A surface built largely from leucine, isoleucine and methionine offers a binder plenty to press against but little to fix its orientation. At this site on PTS mannose transporter subunit IID from Enterococcus florum, such side chains line neighbouring helices, beside exposed backbone and a few polar residues. The binder, a nanobody, has to cover the greasy patch while satisfying the polar groups around it. All structures and binding outcomes here are predictions from modelling, and none is measured.

Target sequence, possibly a single domain of the protein: MNIIMMAHGTLANSLLKSTKMILGPIDNRVQAIDFGANESLEQLSNKLEKQLNKEMNLIFCDLKGGTPFNTAYLLRQKYPIKIVCGMNLGMLLEYFMHALSNDELPSLAIAKDAGIKAIEVFDLD

Starting nanobody: QVQLVESGGGLVQAEGSLRLSCLVSGDIPRIYTMGWYRQAPGKQREFVARILGPGAIAYADSVRGRFTISKDNSKKTLYLQMGSLQPEDTAVYYCRLVSYGEYWGQGTQVTVSS

This is the structural model for those sequences.
Amino acid sequence: MNIIMMAHGTLANSLLKSTKMILGPIDNRVQAIDFGANESLEQLSNKLEKQLNKEMNLIFCDLKGGTPFNTAYLLRQKYPIKIVCGMNLGMLLEYFMHALSNDELPSLAIAKDAGIKAIEVFDLD
Amino acid sequence: QVQLVESGGGLVQAEGSLRLSCLVSGDIPRIYTMGWYRQAPGKQREFVARILGPGAIAYADSVRGRFTISKDNSKKTLYLQMGSLQPEDTAVYYCRLVSYGEYWGQGTQVTVSS
């Protein structure tokens, strides 16, 4: 099992840092890849491919249709990849709690449900 | 309001054992992680062990094989069984819990004499 977080700017590494702050140490199979403003698509693709293996790769992205997403999508031709878009801290906390506590990957529905539940408006009038 | 109270610290001879307890009081709707950290005089607080809510355990390399973390949900208590204690294990041991907030206990002193 291989988990990769990939996003614009420093978001992926920052989310991983926050996740580690909350959960404590995390398995070294969880990696973060930043997409910098001055990086080419080839540079990003090369960084991602170095982290992929022939077993299932789960990739969390920030935006559907963004460069990180599109790069992962194209590499599906060469590697087994599943993609989850719209990652937020609530999604990652819930999914990683279960993924690190079990030998099998949890359902991606857990990630989706947690990400949605983490979004709430507090109208305090 | 969540409170954490550590107990079980004390003075022990090298190669000895201690069991630390951390009693959790208050309303705890969801626990992401519970764990133990320690701080020796003049050093930074360092990670010792943690249990995630669903049960995954991690240890610092320096204590792996010697310490065992566990919890008892019915007693709302986190434990650290410390075996084969050495003088370098001397520190204040802190209990940590993360739910919707982050909580720390006041710590319990463990002193290992040679």

Residues are numbered sequentially along each chain, not by an antibody scheme. At the start, binder Y32, T33, L52, P54 and A56 cover a patch that includes target I22, L23, L93, M97 and L100, while binder F47 rests on target P25. Binder R30 forms a salt bridge with target E94, and binder R50 and R96 hydrogen-bond to the target backbone. Every replacement is in the binder, and each candidate is compared with the baseline, the best design so far.

## Candidate 1: A58Y

A58Y puts a large aromatic side chain on a CDR2 position whose alanine has no stable contact with the target. The predicted binding call is a loss, and the baseline stands. The model cannot place the complex reliably, so there are no new contacts to interpret. The ring may be hard to accommodate among its present neighbours.

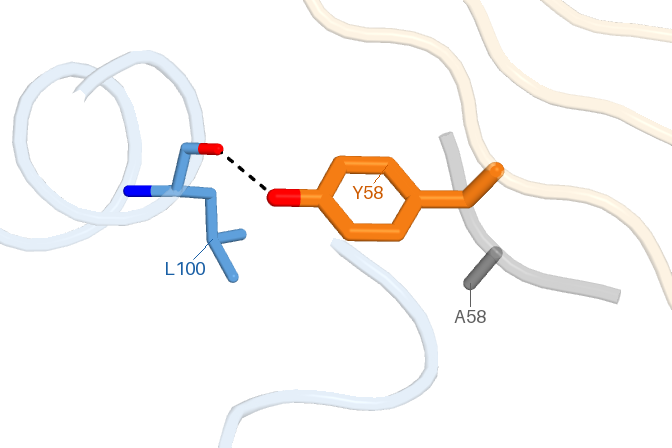
A58Y near target L100, with the old side chain in gray, the new one in orange and target residues in blue. Only one of the repeated predictions is pictured each time, with dashes for its possible hydrogen bonds; only those that persist from model to model count as bonds in the text.

## Candidate 2: V98A

V98A trims a CDR3 valine that only grazes target I22. The computed outcome against the baseline is a gain, and A98 is carried forward. Alanine keeps the same light touch, but other contacts shift: binder I31 now meets target E94 and binder Y100 meets target L93, while binder Y32 leaves target L93 and M97. The smaller side chain may let the loops settle differently.

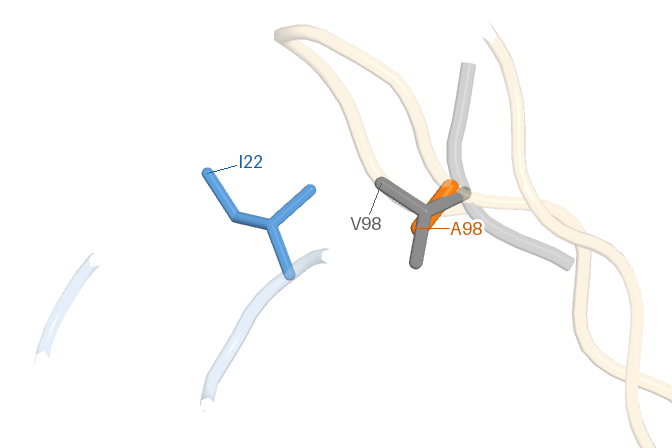
V98A beside target I22.

## Candidate 3: T33F, R50K and P54V

This candidate combines T33F in CDR1 with R50K and P54V in CDR2. In the baseline, T33 lies against target L23, R50 hydrogen-bonds to the backbone of target L23 and P25, and P54 sits on target M97. Following these replacements, the nanobody is predicted to bind far more weakly, and none is kept. No dependable complex emerges. Phenylalanine could crowd the interface, lysine has fewer hydrogen-bond donors than arginine, and valine could reshape the loop, but their effects cannot be separated.

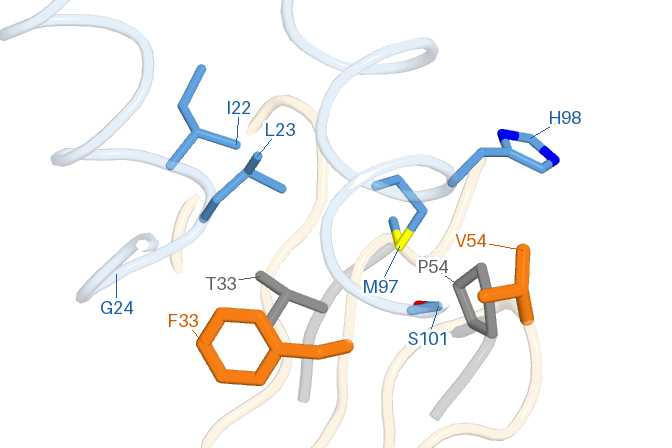
P54V and T33F with target I22, L23, G24, M97, H98 and S101.

## Candidate 4: G55S

G55S adds a small polar side chain to a CDR2 glycine that brushes target S101. The modelled binding call is a large loss, so G55 stays. The nanobody's position on the target becomes uncertain. Glycine can adopt backbone angles that other residues find costly, and this loop may need them.

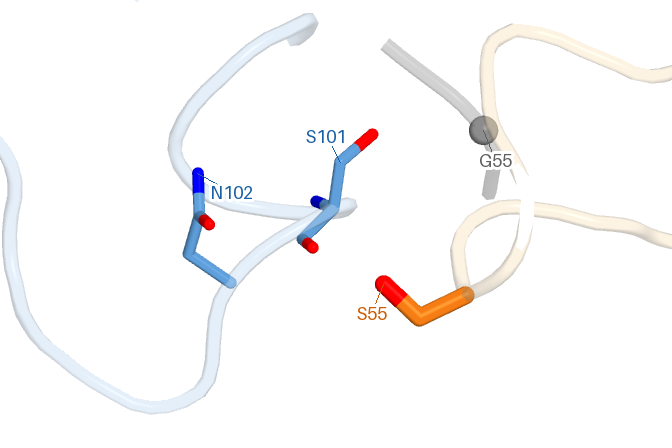
G55S, laid onto the baseline's pose, near target S101 and N102.

## Candidate 5: L52I

L52I swaps isomers at a CDR2 leucine nestled against target L23, M97 and L100. Relative to the baseline, the predicted outcome is a large loss, and leucine is retained. The model finds no convincing binding arrangement. Isoleucine is similarly hydrophobic but branches closer to the backbone, which suggests that this spot selects for shape as well as greasiness.

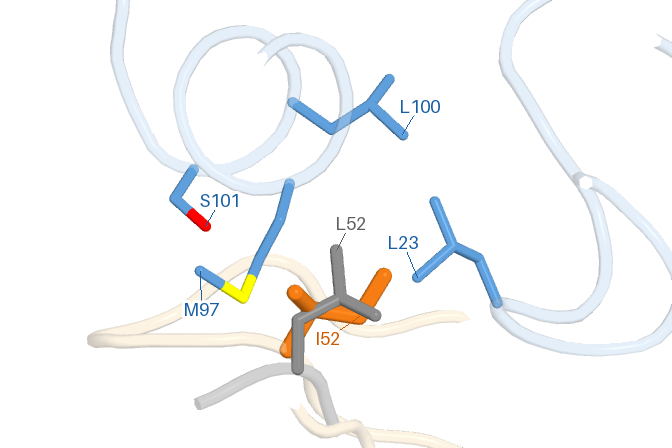
L52I among target L23, M97, L100 and S101.

## Candidate 6: R50G

R50G removes the CDR2 side chain that hydrogen-bonds to the backbone of target L23 and P25. With this replacement, the nanobody is expected to bind far more weakly, and the baseline is unchanged. The complex is no longer well defined. Arginine probably anchors this stretch of the target by donating to its carbonyls, a job glycine cannot do from the same distance.

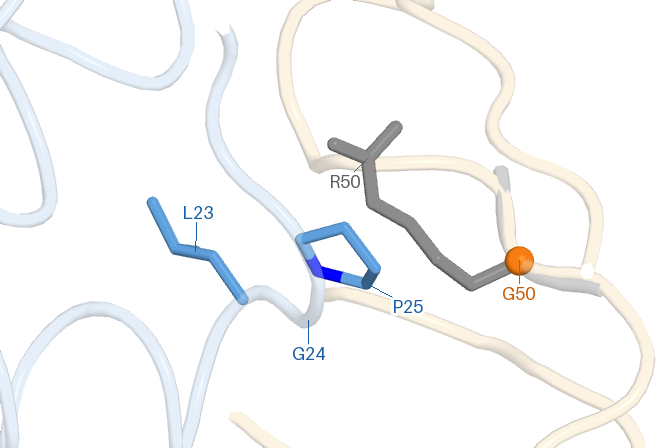
R50G, laid onto the baseline's pose, by target L23, G24 and P25.

## Candidate 7: G55T

G55T places a branched, hydroxyl-bearing residue at the CDR2 glycine that lightly touches target S101. The computed binding call is a large loss, and the replacement is dropped. As with serine, no reliable placement results. Both outcomes fit a need for glycine's backbone freedom or a lack of room, though only hydroxyl side chains have been tried here.

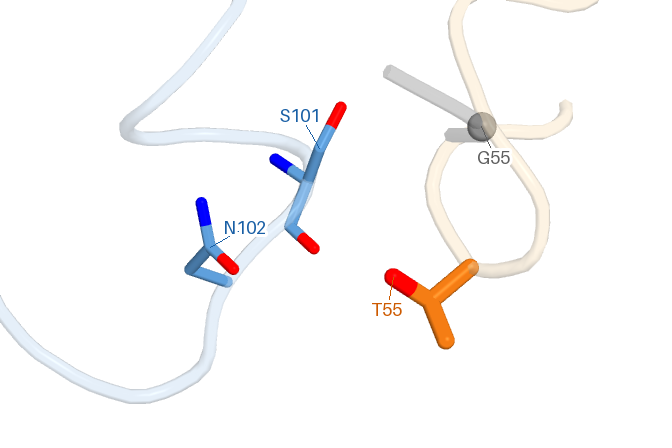
G55T, laid onto the baseline's pose, near target S101 and N102.

## Candidate 8: A56G

A56G removes a CDR2 methyl group that rests on target L100 and S101, at a residue whose backbone also hydrogen-bonds to S101. Set against the baseline, the modelled outcome is a gain, and G56 joins A98. The packing disappears while the hydrogen bond survives. The backbone therefore seems to be the useful part, and glycine may let it approach the target helix with less strain.

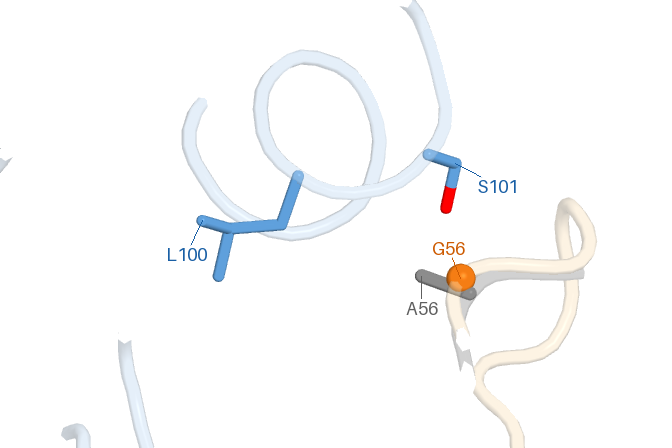
A56G beside target L100 and S101.

## Candidate 9: A58Y

A58Y now enters a baseline containing A98 and G56, where the CDR2 alanine still has no lasting target contact. After the replacement, the nanobody is predicted to bind far more weakly, so alanine remains. Again the model cannot settle on a complex. The intervening changes do not appear to make tyrosine easier to accommodate.

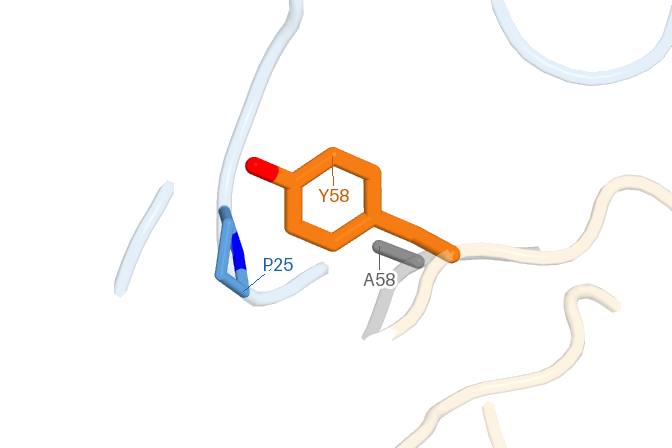
A58Y near target P25.

## Candidate 10: P29E

P29E exchanges a CDR1 proline that makes no consistent target contact for a flexible, acidic residue. The predicted binding call is a gain, and E29 enters the baseline. Glutamate also stays clear of the target. However, binder Y32 picks up target L23, L93 and M97, while binder I31 leaves target E94 and M97 and binder Y100 leaves target L93. The benefit is probably indirect: releasing proline's backbone constraint may help CDR1 seat Y32 on the hydrophobic patch.

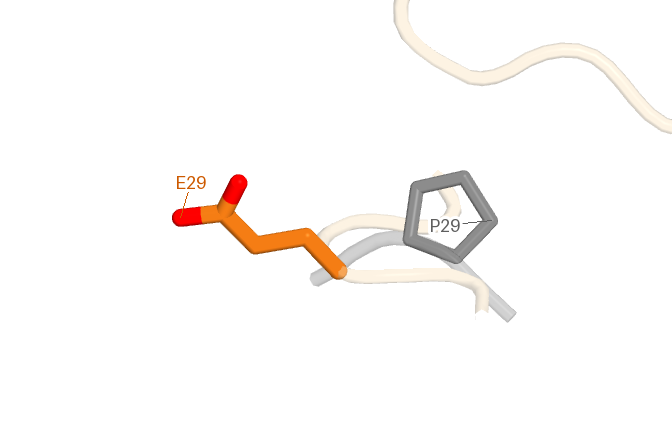
P29E, with no target residue close enough to be drawn.

## Candidate 11: P54N

P54N introduces an amide where the CDR2 proline lies across target M97, H98 and S101. Compared with the baseline, the computed outcome is a large loss, and proline is kept. Asparagine still contacts M97 and H98 and adds a hydrogen bond to H98, but it loses S101, and binder Y32 comes away from target M97. The new bond may not repay the cost of partly burying a polar group and disturbing nearby packing.

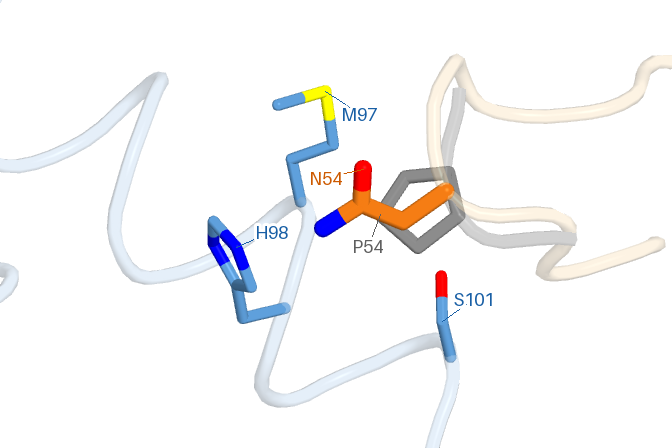
P54N against target M97, H98 and S101.

## Candidate 12: R96I

R96I replaces the CDR3 arginine that hydrogen-bonds to the backbone of target M21 and I22. Following this change, the nanobody is expected to bind more weakly, and R96 stays. Isoleucine makes no persistent contact with the target. Although those target residues are hydrophobic, the partners here are their backbone carbonyls, which a short hydrocarbon side chain cannot satisfy.

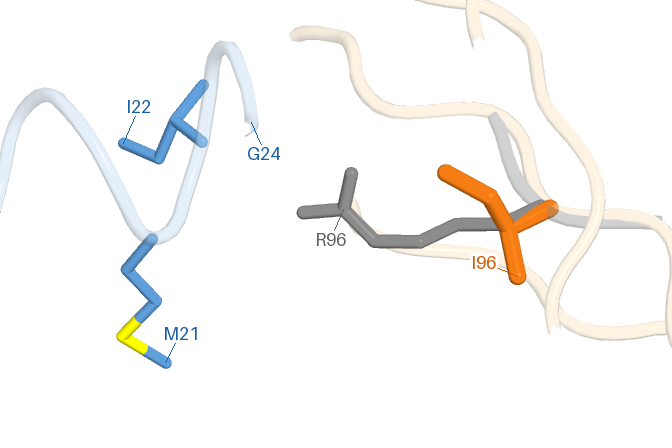
R96I near target M21, I22 and G24.

## Candidate 13: P54G

P54G takes away the CDR2 ring that contacts target M97, H98 and S101. The modelled binding call is essentially no change, so the baseline keeps proline. Glycine only skims those residues, but the backbone of binder G55 gains a hydrogen bond to target S101, which may offset the lost packing. Proline thus looks dispensable, and asparagine's penalty more likely comes from what it adds than from the missing ring.

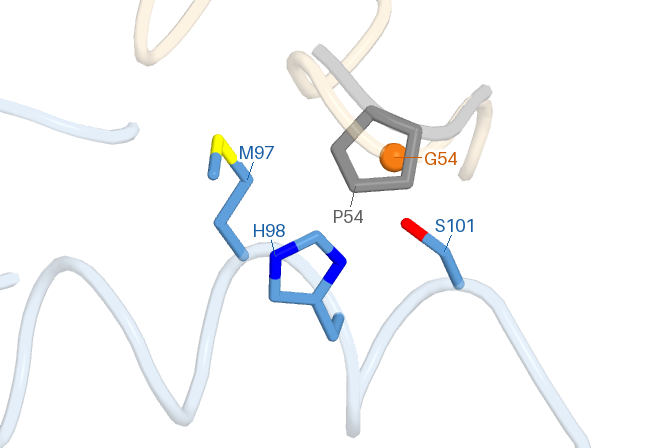
P54G by target M97, H98 and S101.

## Candidate 14: I28V, T33S and A58Y

I28V and T33S shorten CDR1 side chains, and A58Y enlarges one in CDR2. Neither I28 nor A58 has a regular target contact, while T33 leans on target L23 and hydrogen-bonds to its backbone. Against the baseline, the predicted outcome is a gain, and all three are carried forward.

V28 remains off the target, S33 preserves both interactions with L23, and Y58 now lies against target P25 and D27. Aromatic rings often pack well on proline, so this added surface plausibly helps. Yet A58Y alone lost on both earlier baselines. The smaller CDR1 residues, or the E29 acquired since, may permit a fit that was unavailable before, and no single replacement can be given the credit.

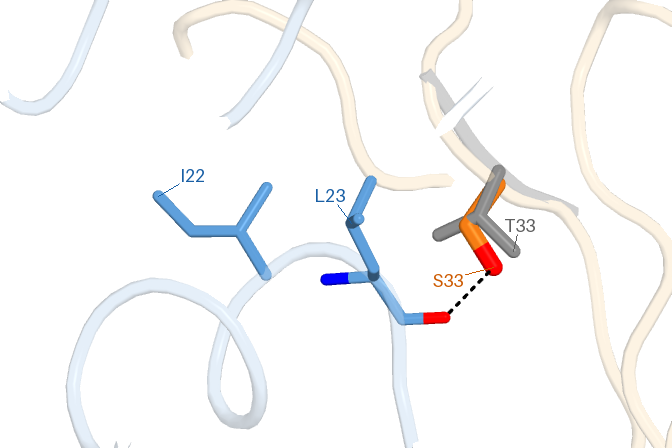
T33S beside target I22 and L23.

## Candidate 15: G56L

G56L puts a bulky hydrophobic side chain on the CDR2 glycine whose backbone hydrogen-bonds to target S101. With leucine in place, the nanobody is predicted to bind far more weakly, and glycine is retained. The model yields no trustworthy complex. Glycine outperforms both alanine and leucine here, suggesting that close backbone approach matters more than reaching nearby target L100.

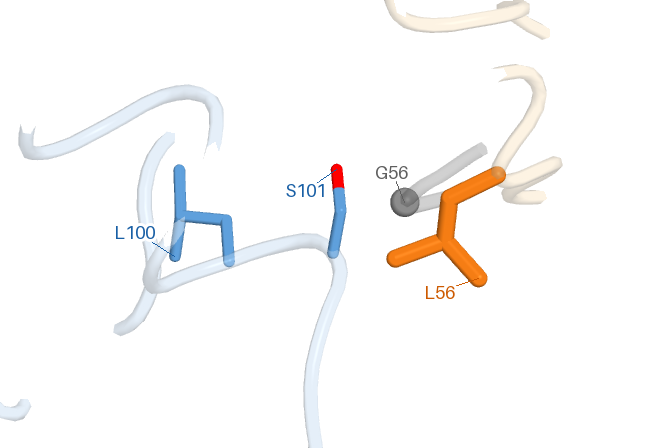
G56L near target L100 and S101.

## Candidate 16: R96I

R96I is applied to the updated baseline, where the CDR3 arginine still hydrogen-bonds to the backbone of target M21 and I22. The computed binding call is a large loss, and the baseline holds. This time the whole binding arrangement becomes uncertain. Losses in both backgrounds support the inference that R96 is an anchor.

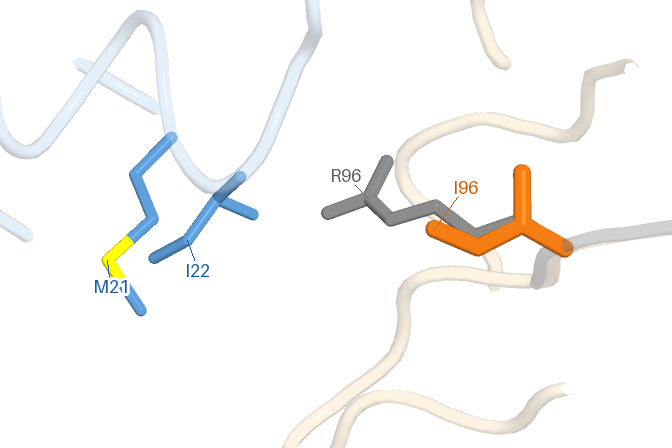
R96I, laid onto the baseline's pose, near target M21 and I22.

## The resulting design

The best design is candidate 14, which carries I28V, P29E, T33S, A56G, A58Y and V98A. It is predicted to bind far better than the starting nanobody, although confidence in its modelled interface is only moderate.

Final sequence: QVQLVESGGGLVQAEGSLRLSCLVSGDVERIYSMGWYRQAPGKQREFVARILGPGGIYYADSVRGRFTISKDNSKKTLYLQMGSLQPEDTAVYYCRLASYGEYWGQGTQVTVSS

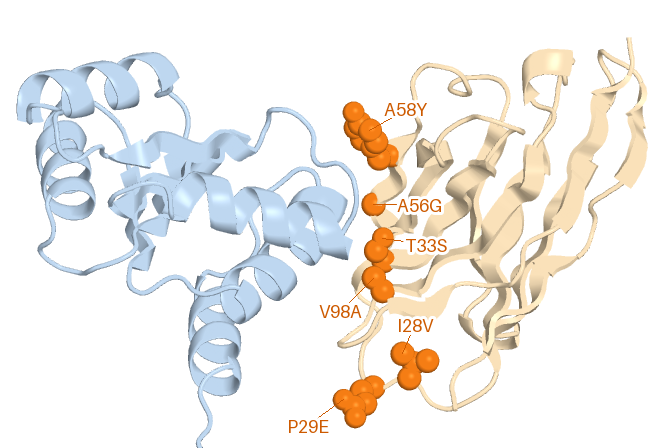
The final complex, with the target in pale blue, the binder in pale orange and side chains that differ from the start as orange spheres.

## What this target wants

The predictions favor long hydrogen-bond donors for the backbone of target M21, I22, L23 and P25, supplied by binder R50 and R96. For the hydrophobic patch, they favor binder L52 against target L23, M97 and L100, with the aromatic binder Y32 covering target I22, L23, L93 and M97. The salt bridge from binder R30 to target E94 and the contact of binder F47 with target P25 appear in both the starting and final designs, but neither is tested directly.

Around these contacts, the models prefer small binder residues: glycine at 55 and 56 beside target S101, proline or glycine at 54, and alanine at 98. Glutamate is preferred to proline at binder 29, apparently through its effect on the loop. Binder Y58 extends the interface to target P25 and D27, but is favored only in the background that includes V28, E29 and S33.

The predictions argue against removing either backbone-binding arginine, substituting isoleucine at binder 52, adding side chains at 55 or 56, or placing asparagine at 54, even though it offers an extra hydrogen bond.